# Designing a nanobody against a prevent-host-death family protein

The target is a prevent-host-death family protein from Coriobacteriia, or possibly one domain of it.

Target sequence: MDGSAKLPPPAPVGITELKNNFASIAKRVHDTSVPCTVLKQGRAYVAIVPVDPGYRTMGKYACNQYTRVLRRLFTFCRNAHDHRITFVLRRRNEDYVAIAPLDPPDTED

Starting nanobody: QLQLVESGGGLVQAGGSMRLSCAASRNIDNFSLGWHRQAPGKQRELVAKISSDGTYYADSVKGRFTISRDNTKNTVYLQMNSLKVEDTAVYYCAAMSLRNYEFYWGQGTQVTVSS

Structure prediction before any mutation:
Amino acid sequence: MDGSAKLPPPAPVGITELKNNFASIAKRVHDTSVPCTVLKQGRAYVAIVPVDPGYRTMGKYACNQYTRVLRRLFTFCRNAHDHRITFVLRRRNEDYVAIAPLDPPDTED
Amino acid sequence: QLQLVESGGGLVQAGGSMRLSCAASRNIDNFSLGWHRQAPGKQRELVAKISSDGTYYADSVKGRFTISRDNTKNTVYLQMNSLKVEDTAVYYCAAMSLRNYEFYWGQGTQVTVSS
């Protein structure tokens, strides 16, 4: 089987792997617009997602500087998960990526 | 769940034009939509994206490709003009839910540009 009929998403990463590789993961998400799922204890936790202004109509969000979030990554991920907040990370005066809560799969109509 | 089905691919001469279509199985109003492509032996790359406030194009296709959407038909399009041999790839429709960030790929459609 080649990639024409099946597309591998980026493999999910654990929260520790995210911390150790945040710059490369964020760059890949930013450049490809393909989200990266983050697991905690084997369960879906948050995602690193490309930024789309439409998220502002879908839930709570907050903007933060990229380096501030990186220094406190576990805290921002926990707050995103627990409080259903999307944290938009700004870098060089632009929106770069976001840390978003993962909702259970359901109807989105 | 969202199903995406591409159509419109095939063989075309260099300099020619082709329009790809992507039919979604349900309403796409709350999705960010895009086209990616993968040439043999290369990584899949973003070609074009249509977000809530605009469009984005890879440098290699700017001025030649146009992405558009018709929400009443749940369809996204890629108009490809001035095609080059290096545009040969499998083209994939993609959608990201703005509600829960789930990401969906289509099956792909082959585009072959001959000289």

The site includes a nonpolar surface around target V34, P35, V49 and Y55, a loop carrying target D52, and an acidic tail from target D103 to D109. Numbering is sequential along each chain and follows no antibody scheme. All structures and binding outcomes here are computed predictions, not laboratory measurements.

Each round makes replacements in the nanobody baseline, the best design so far.

## Round 1

Q: What do N100->T and Y101->H, both in the CDR3 binding loop, do to the starting design?

A: The pair is expected to enhance affinity and becomes the baseline. Threonine rests against target D103, as asparagine does. The smaller histidine ring keeps tyrosine's contacts with target V49, Y55 and A100 but loses its hydrogen bond to target T86. Binder S32 also loses its bond to target D52, so the contacts do not explain the gain.

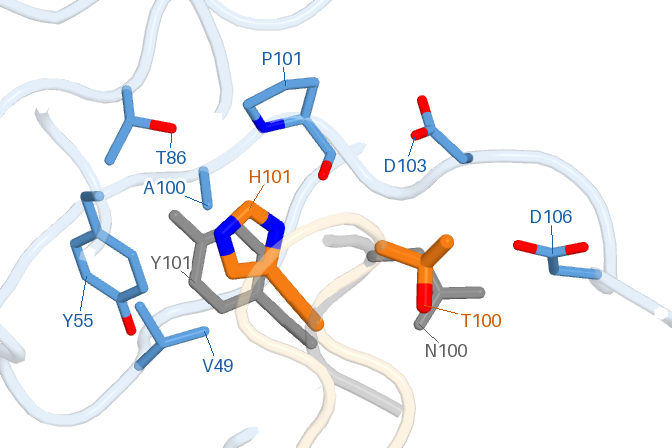
Y101->H and N100->T near target V49, Y55, T86 and D103, with old side chains gray, new ones orange and target residues blue. Here and below, any dashes link polar atoms that lie close in one sampled model; a bond that most other predictions lack is treated as absent in the text.

## Round 2

Q: How does S52->H in CDR2 fare with T100->S in CDR3?

A: This design is predicted to bind worse and is dropped. Binder S52 hydrogen-bonds to target D52 and the backbone of target G54, whereas histidine merely leans on G54, perhaps too bulky to fit the same way. Serine at 100, lacking threonine's methyl group, only grazes the target's tail. Either loss could matter.

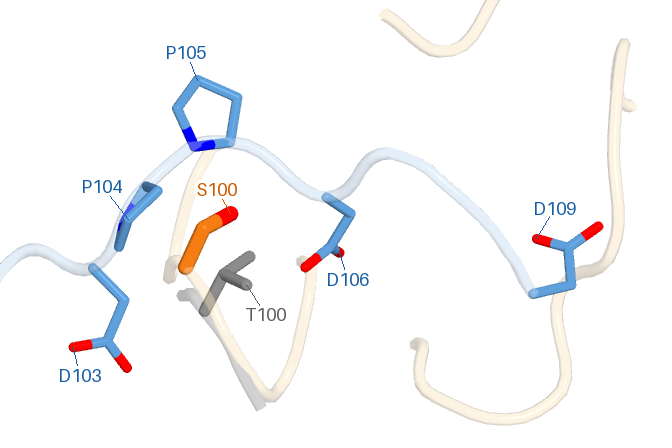
T100->S beside target D103, P104, P105 and D106.

## Round 3

Q: What follows from R99->H and F103->V in CDR3?

A: They are expected to reduce affinity greatly, so the baseline stays. Binder position 99 trades salt bridges with target D106 and D109 for contact with target M58. Valine reaches target P35 but not V34, while phenylalanine covers both. Binder S52 also loses its backbone hydrogen bond to target D52.

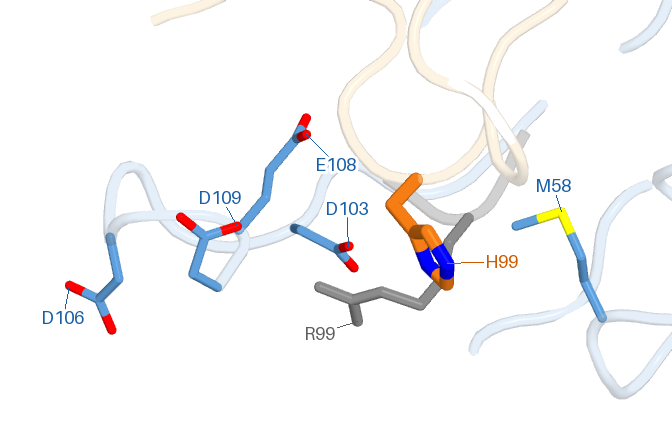
R99->H with target M58, D106 and D109.

## Round 4

Q: What happens with R26->K in CDR1 and L98->F in CDR3?

A: The calculation disfavors the pair, and neither is kept. Lysine loses arginine's contact with target E108. Leucine lies against target D52 and Y55, but phenylalanine meets target D52 and G54, and the nanobody shifts, losing other nonpolar contacts. The larger ring may fit poorly, though it is not tested alone.

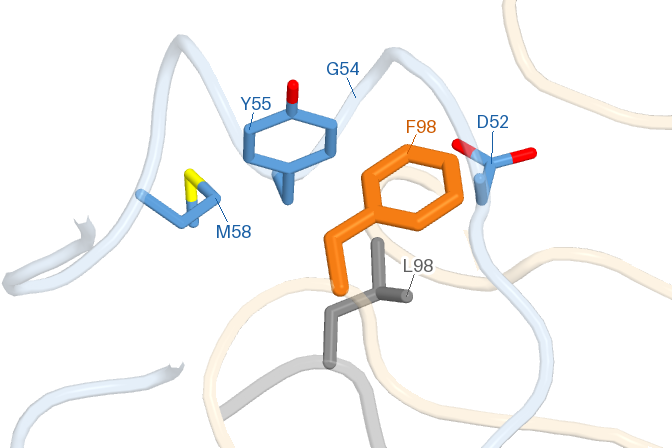
L98->F among target D52, G54, Y55 and M58.

## Round 5

Q: What is the effect of F31->Y in CDR1 with S52->E in CDR2?

A: Binding is predicted to be far worse, and the baseline holds. Neither ring at binder position 31 steadily touches the target. Glutamate forfeits serine's hydrogen bonds and only brushes target G54 and T57. A longer, negative side chain probably suits the surroundings of target D52 poorly.

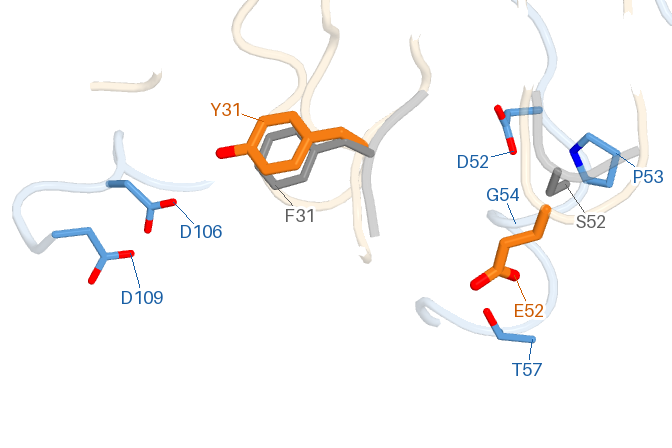
S52->E and F31->Y with target D52, G54, T57 and D109.

## Round 6

Q: How do S51->R in CDR2 and R99->S in CDR3 compare with the baseline?

A: Predicted affinity is about unchanged, and the pair is not adopted. Arginine at 51 reaches target D52 and P53, where serine makes little contact. Serine at 99 gives up the salt bridges to target D106 and D109. The effects may cancel, or those bridges may contribute little.

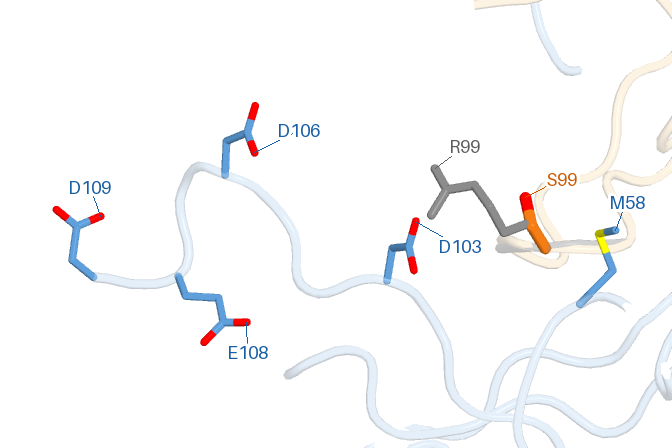
R99->S near target M58, D106 and D109.

## Round 7

Q: What comes of R26->W in CDR1 and T100->E in CDR3?

A: The calculation strongly disfavors them, so both are discarded. Tryptophan loses the contact with target E108 and finds no steady substitute. Glutamate puts a negative charge close to target D103, and the nanobody shifts. Removing a positive charge and adding a negative one plausibly causes repulsion from the acidic tail.

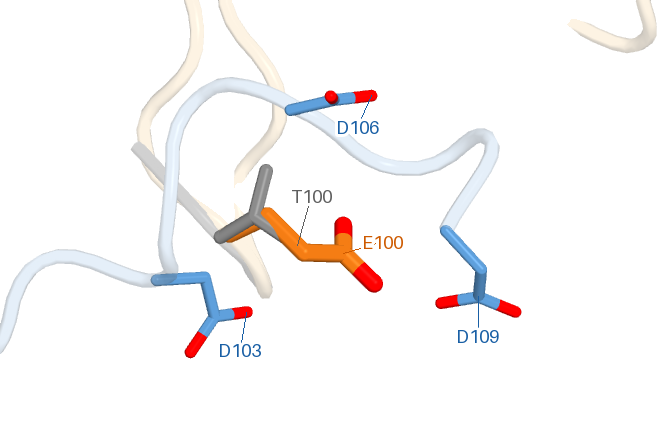
T100->E with target D103, D106 and D109.

## Round 8

Q: What does G54->V in CDR2 do on its own?

A: It is expected to reduce affinity and is not kept. Unlike glycine, valine makes steady contact with target P53. Binder S32 and S51 gain hydrogen bonds to target D52, but binder S52 loses its own to that residue. Glycine's flexibility may help the loop position S52.

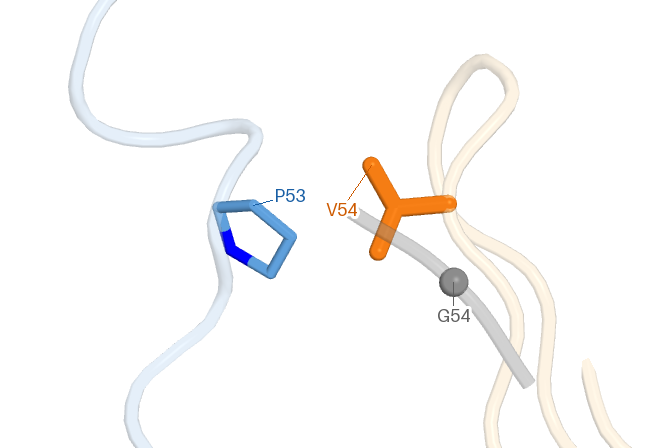
G54->V next to target P53.

## Round 9

Q: What does S32->H in CDR1 do on its own?

A: The design is predicted to bind better and becomes the baseline. Serine hardly reaches target D52, whereas histidine both rests against it and hydrogen-bonds to it. The gain belongs to this single replacement, probably because the longer polar side chain spans the gap.

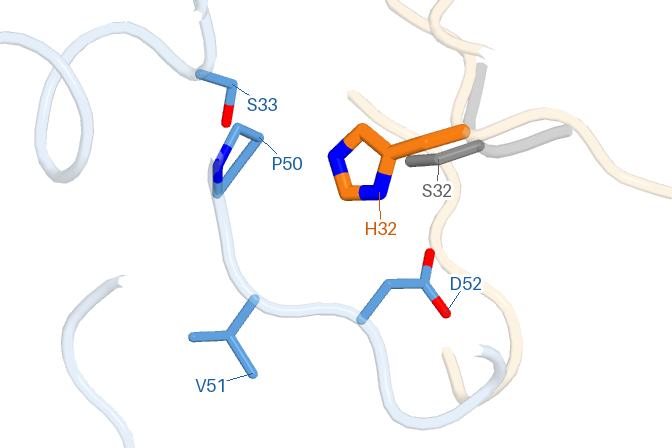
S32->H with target S33, P50, V51 and D52.

## Round 10

Q: How does S52->T in CDR2 fare with L98->E in CDR3?

A: The pair is expected to reduce affinity sharply and is dropped. The nanobody adopts a different pose in which neither new residue steadily meets the target. Serine's hydrogen bonds disappear, along with leucine's contacts with target D52, G54, Y55 and M58. Glutamate may be unwelcome on that partly nonpolar, partly acidic surface, and threonine's extra methyl could also interfere.

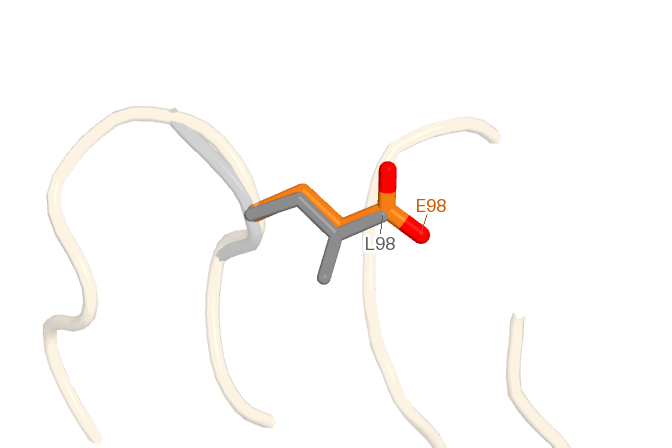
L98->E, with the old binder laid onto the new pose and no target residue close enough to draw.

## Round 11

Q: What follows from Y56->K in CDR2 and E102->A in CDR3?

A: The calculation favors the pair, and both join the baseline. Binder position 56 has no steady target contact before or after, and alanine loses glutamate's contact with target P105. Binder H101 gains contact with target P101, while binder R99 loses its salt bridge to target D109. These contacts offer no clear explanation, but a more positive net charge may suit the acidic site.

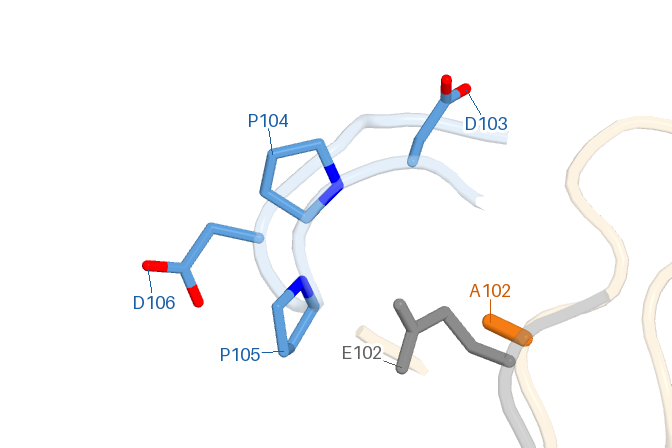
E102->A beside target D103, P104, P105 and D106.

## Round 12

Q: What happens when H32->S in CDR1 and T100->N in CDR3 restore the starting residues?

A: The design is predicted to bind far worse, so the baseline stands. Serine loses histidine's contact with target P50 and its hydrogen bond to target D52. Asparagine sits against target D103, giving up the hydrogen bond that threonine now makes to target D109. Round 9 suggests that losing histidine explains at least part of the decline.

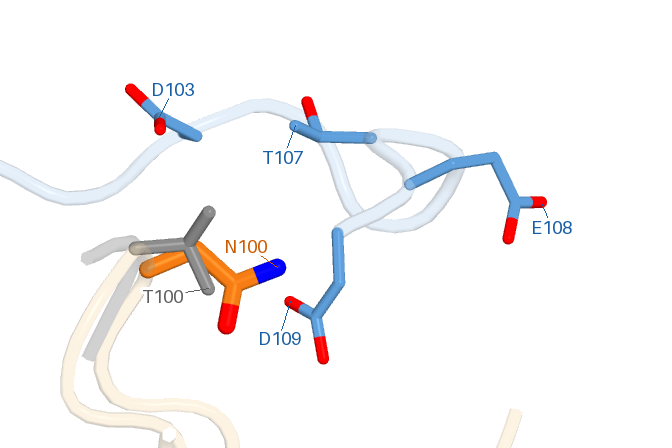
T100->N with target D103, T107, E108 and D109.

## Round 13

Q: What if H32->S is paired with S52->V in CDR2?

A: A large drop in affinity is expected, and neither is kept. Serine at 32 does hydrogen-bond to target D52 here, though the contact with target P50 goes. Valine has no hydroxyl group and only skims target G54, leaving none of binder S52's hydrogen bonds. Binder K49 also loses its bond to target S33.

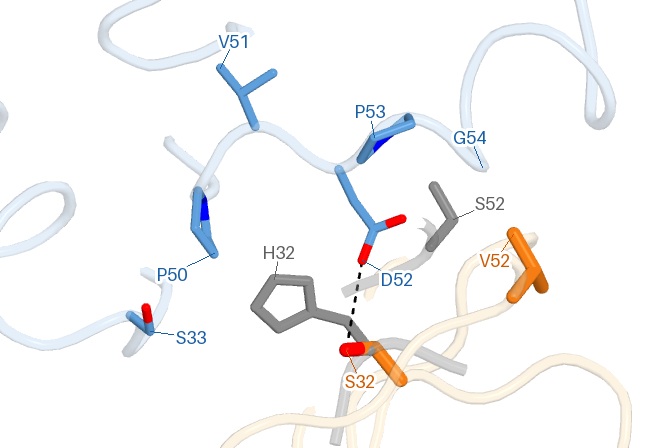
S52->V and H32->S around target P50, D52 and G54.

## Round 14

Q: What is the effect of R26->K in CDR1 with S52->R in CDR2?

A: They are disfavored by the calculation, leaving the baseline in place. Binder R26 now holds target D109 through a salt bridge and a hydrogen bond to its backbone, whereas lysine pairs with target E108. Arginine at 52 touches target G54 and bonds to target T57 but loses serine's hydrogen bonds. Added positive charge apparently does not make up for the lost geometry.

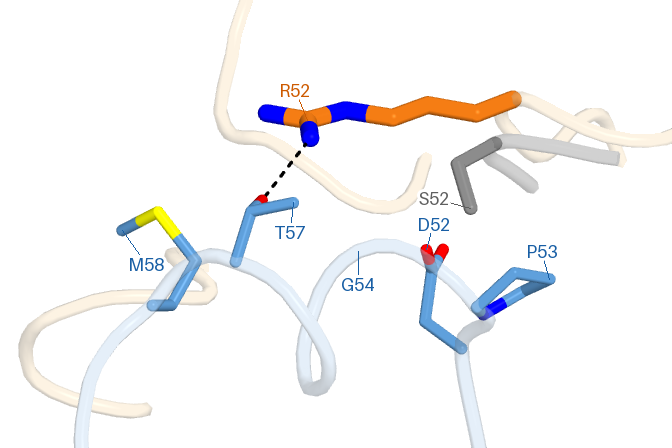
S52->R near target D52, G54 and T57.

## Round 15

Q: What comes of D53->S in CDR2 and L98->D in CDR3?

A: Binding is predicted to be much worse, and both are discarded. Serine preserves the contact with target P53. Aspartate at 98 keeps only target M58 of leucine's partners, and binder S52 loses part of its hydrogen bonding. Together with round 10, this suggests that an acid cannot stand in for leucine beside target D52.

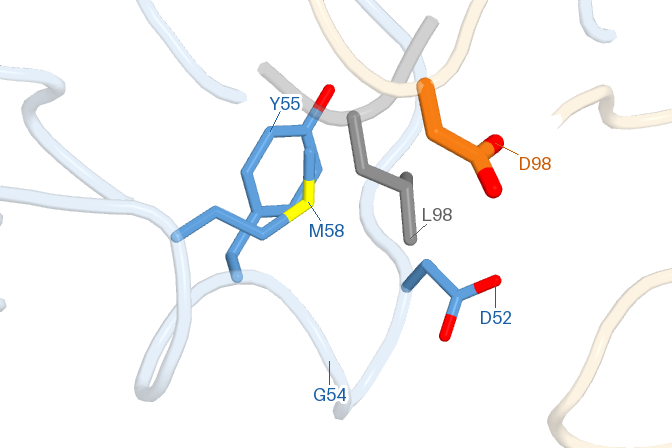
L98->D among target D52, G54, Y55 and M58.

## Round 16

Q: How do R26->G in CDR1 and F103->I in CDR3 compare with the baseline?

A: The calculation strongly disfavors them, and the baseline stays. Glycine loses arginine's salt bridge and hydrogen bond to target D109. Isoleucine still touches target V34 and P35, while binder H101 loses contact with target P101. The missing arginine is the more visible cause, but removing the aromatic ring may also matter.

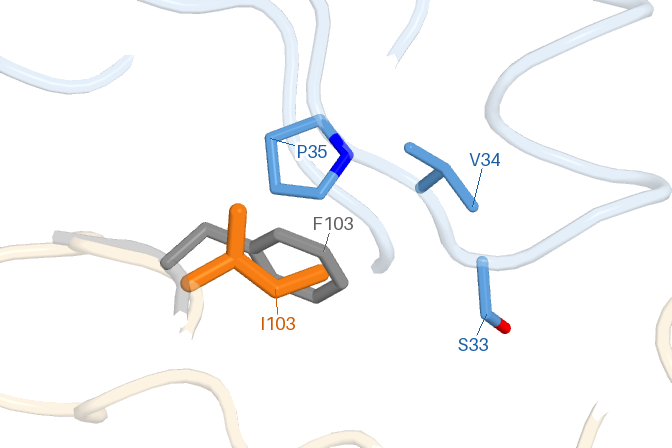
F103->I with target S33, V34 and P35.

## The resulting design

The best design comes from round 11 and is predicted to bind far better than the start, with a confidently modelled interface. It carries S32->H, Y56->K, N100->T, Y101->H and E102->A.

Final nanobody: QLQLVESGGGLVQAGGSMRLSCAASRNIDNFHLGWHRQAPGKQRELVAKISSDGTKYADSVKGRFTISRDNTKNTVYLQMNSLKVEDTAVYYCAAMSLRTHAFYWGQGTQVTVSS

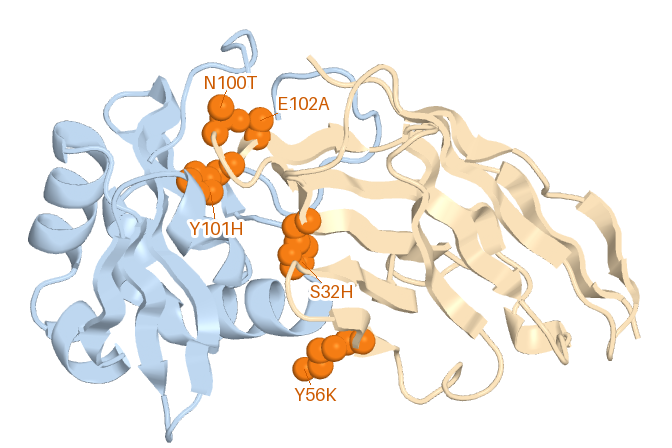
The whole final complex, with the target pale blue, the binder pale orange and side chains that differ from the start as orange spheres.

## What this target wants from a binder

Around target D52, the predictions favor histidine at binder position 32 and a small, hydrogen-bonding serine at 52, with glycine preferred over valine at 54. Every design that replaces S52 fares worse, although each also carries another replacement.

On the nonpolar surface, they favor keeping binder L98 against target Y55 and M58, and binder F103 over target V34 and P35. Binder H101 covers target V49 and Y55. Binder M96 and W105 add hydrophobic contacts but are never varied.

Along the acidic tail, they favor binder R26 and T100, both bonded to target D109, while the salt bridges of binder R99 appear more dispensable. Binder K56 and A102 are favored as a pair, possibly through net charge.

The predictions argue against larger side chains at binder position 52, acids at 98 or 100, a bulky ring at 98, and giving up R26 or F103, though all of these cautions rest on paired replacements.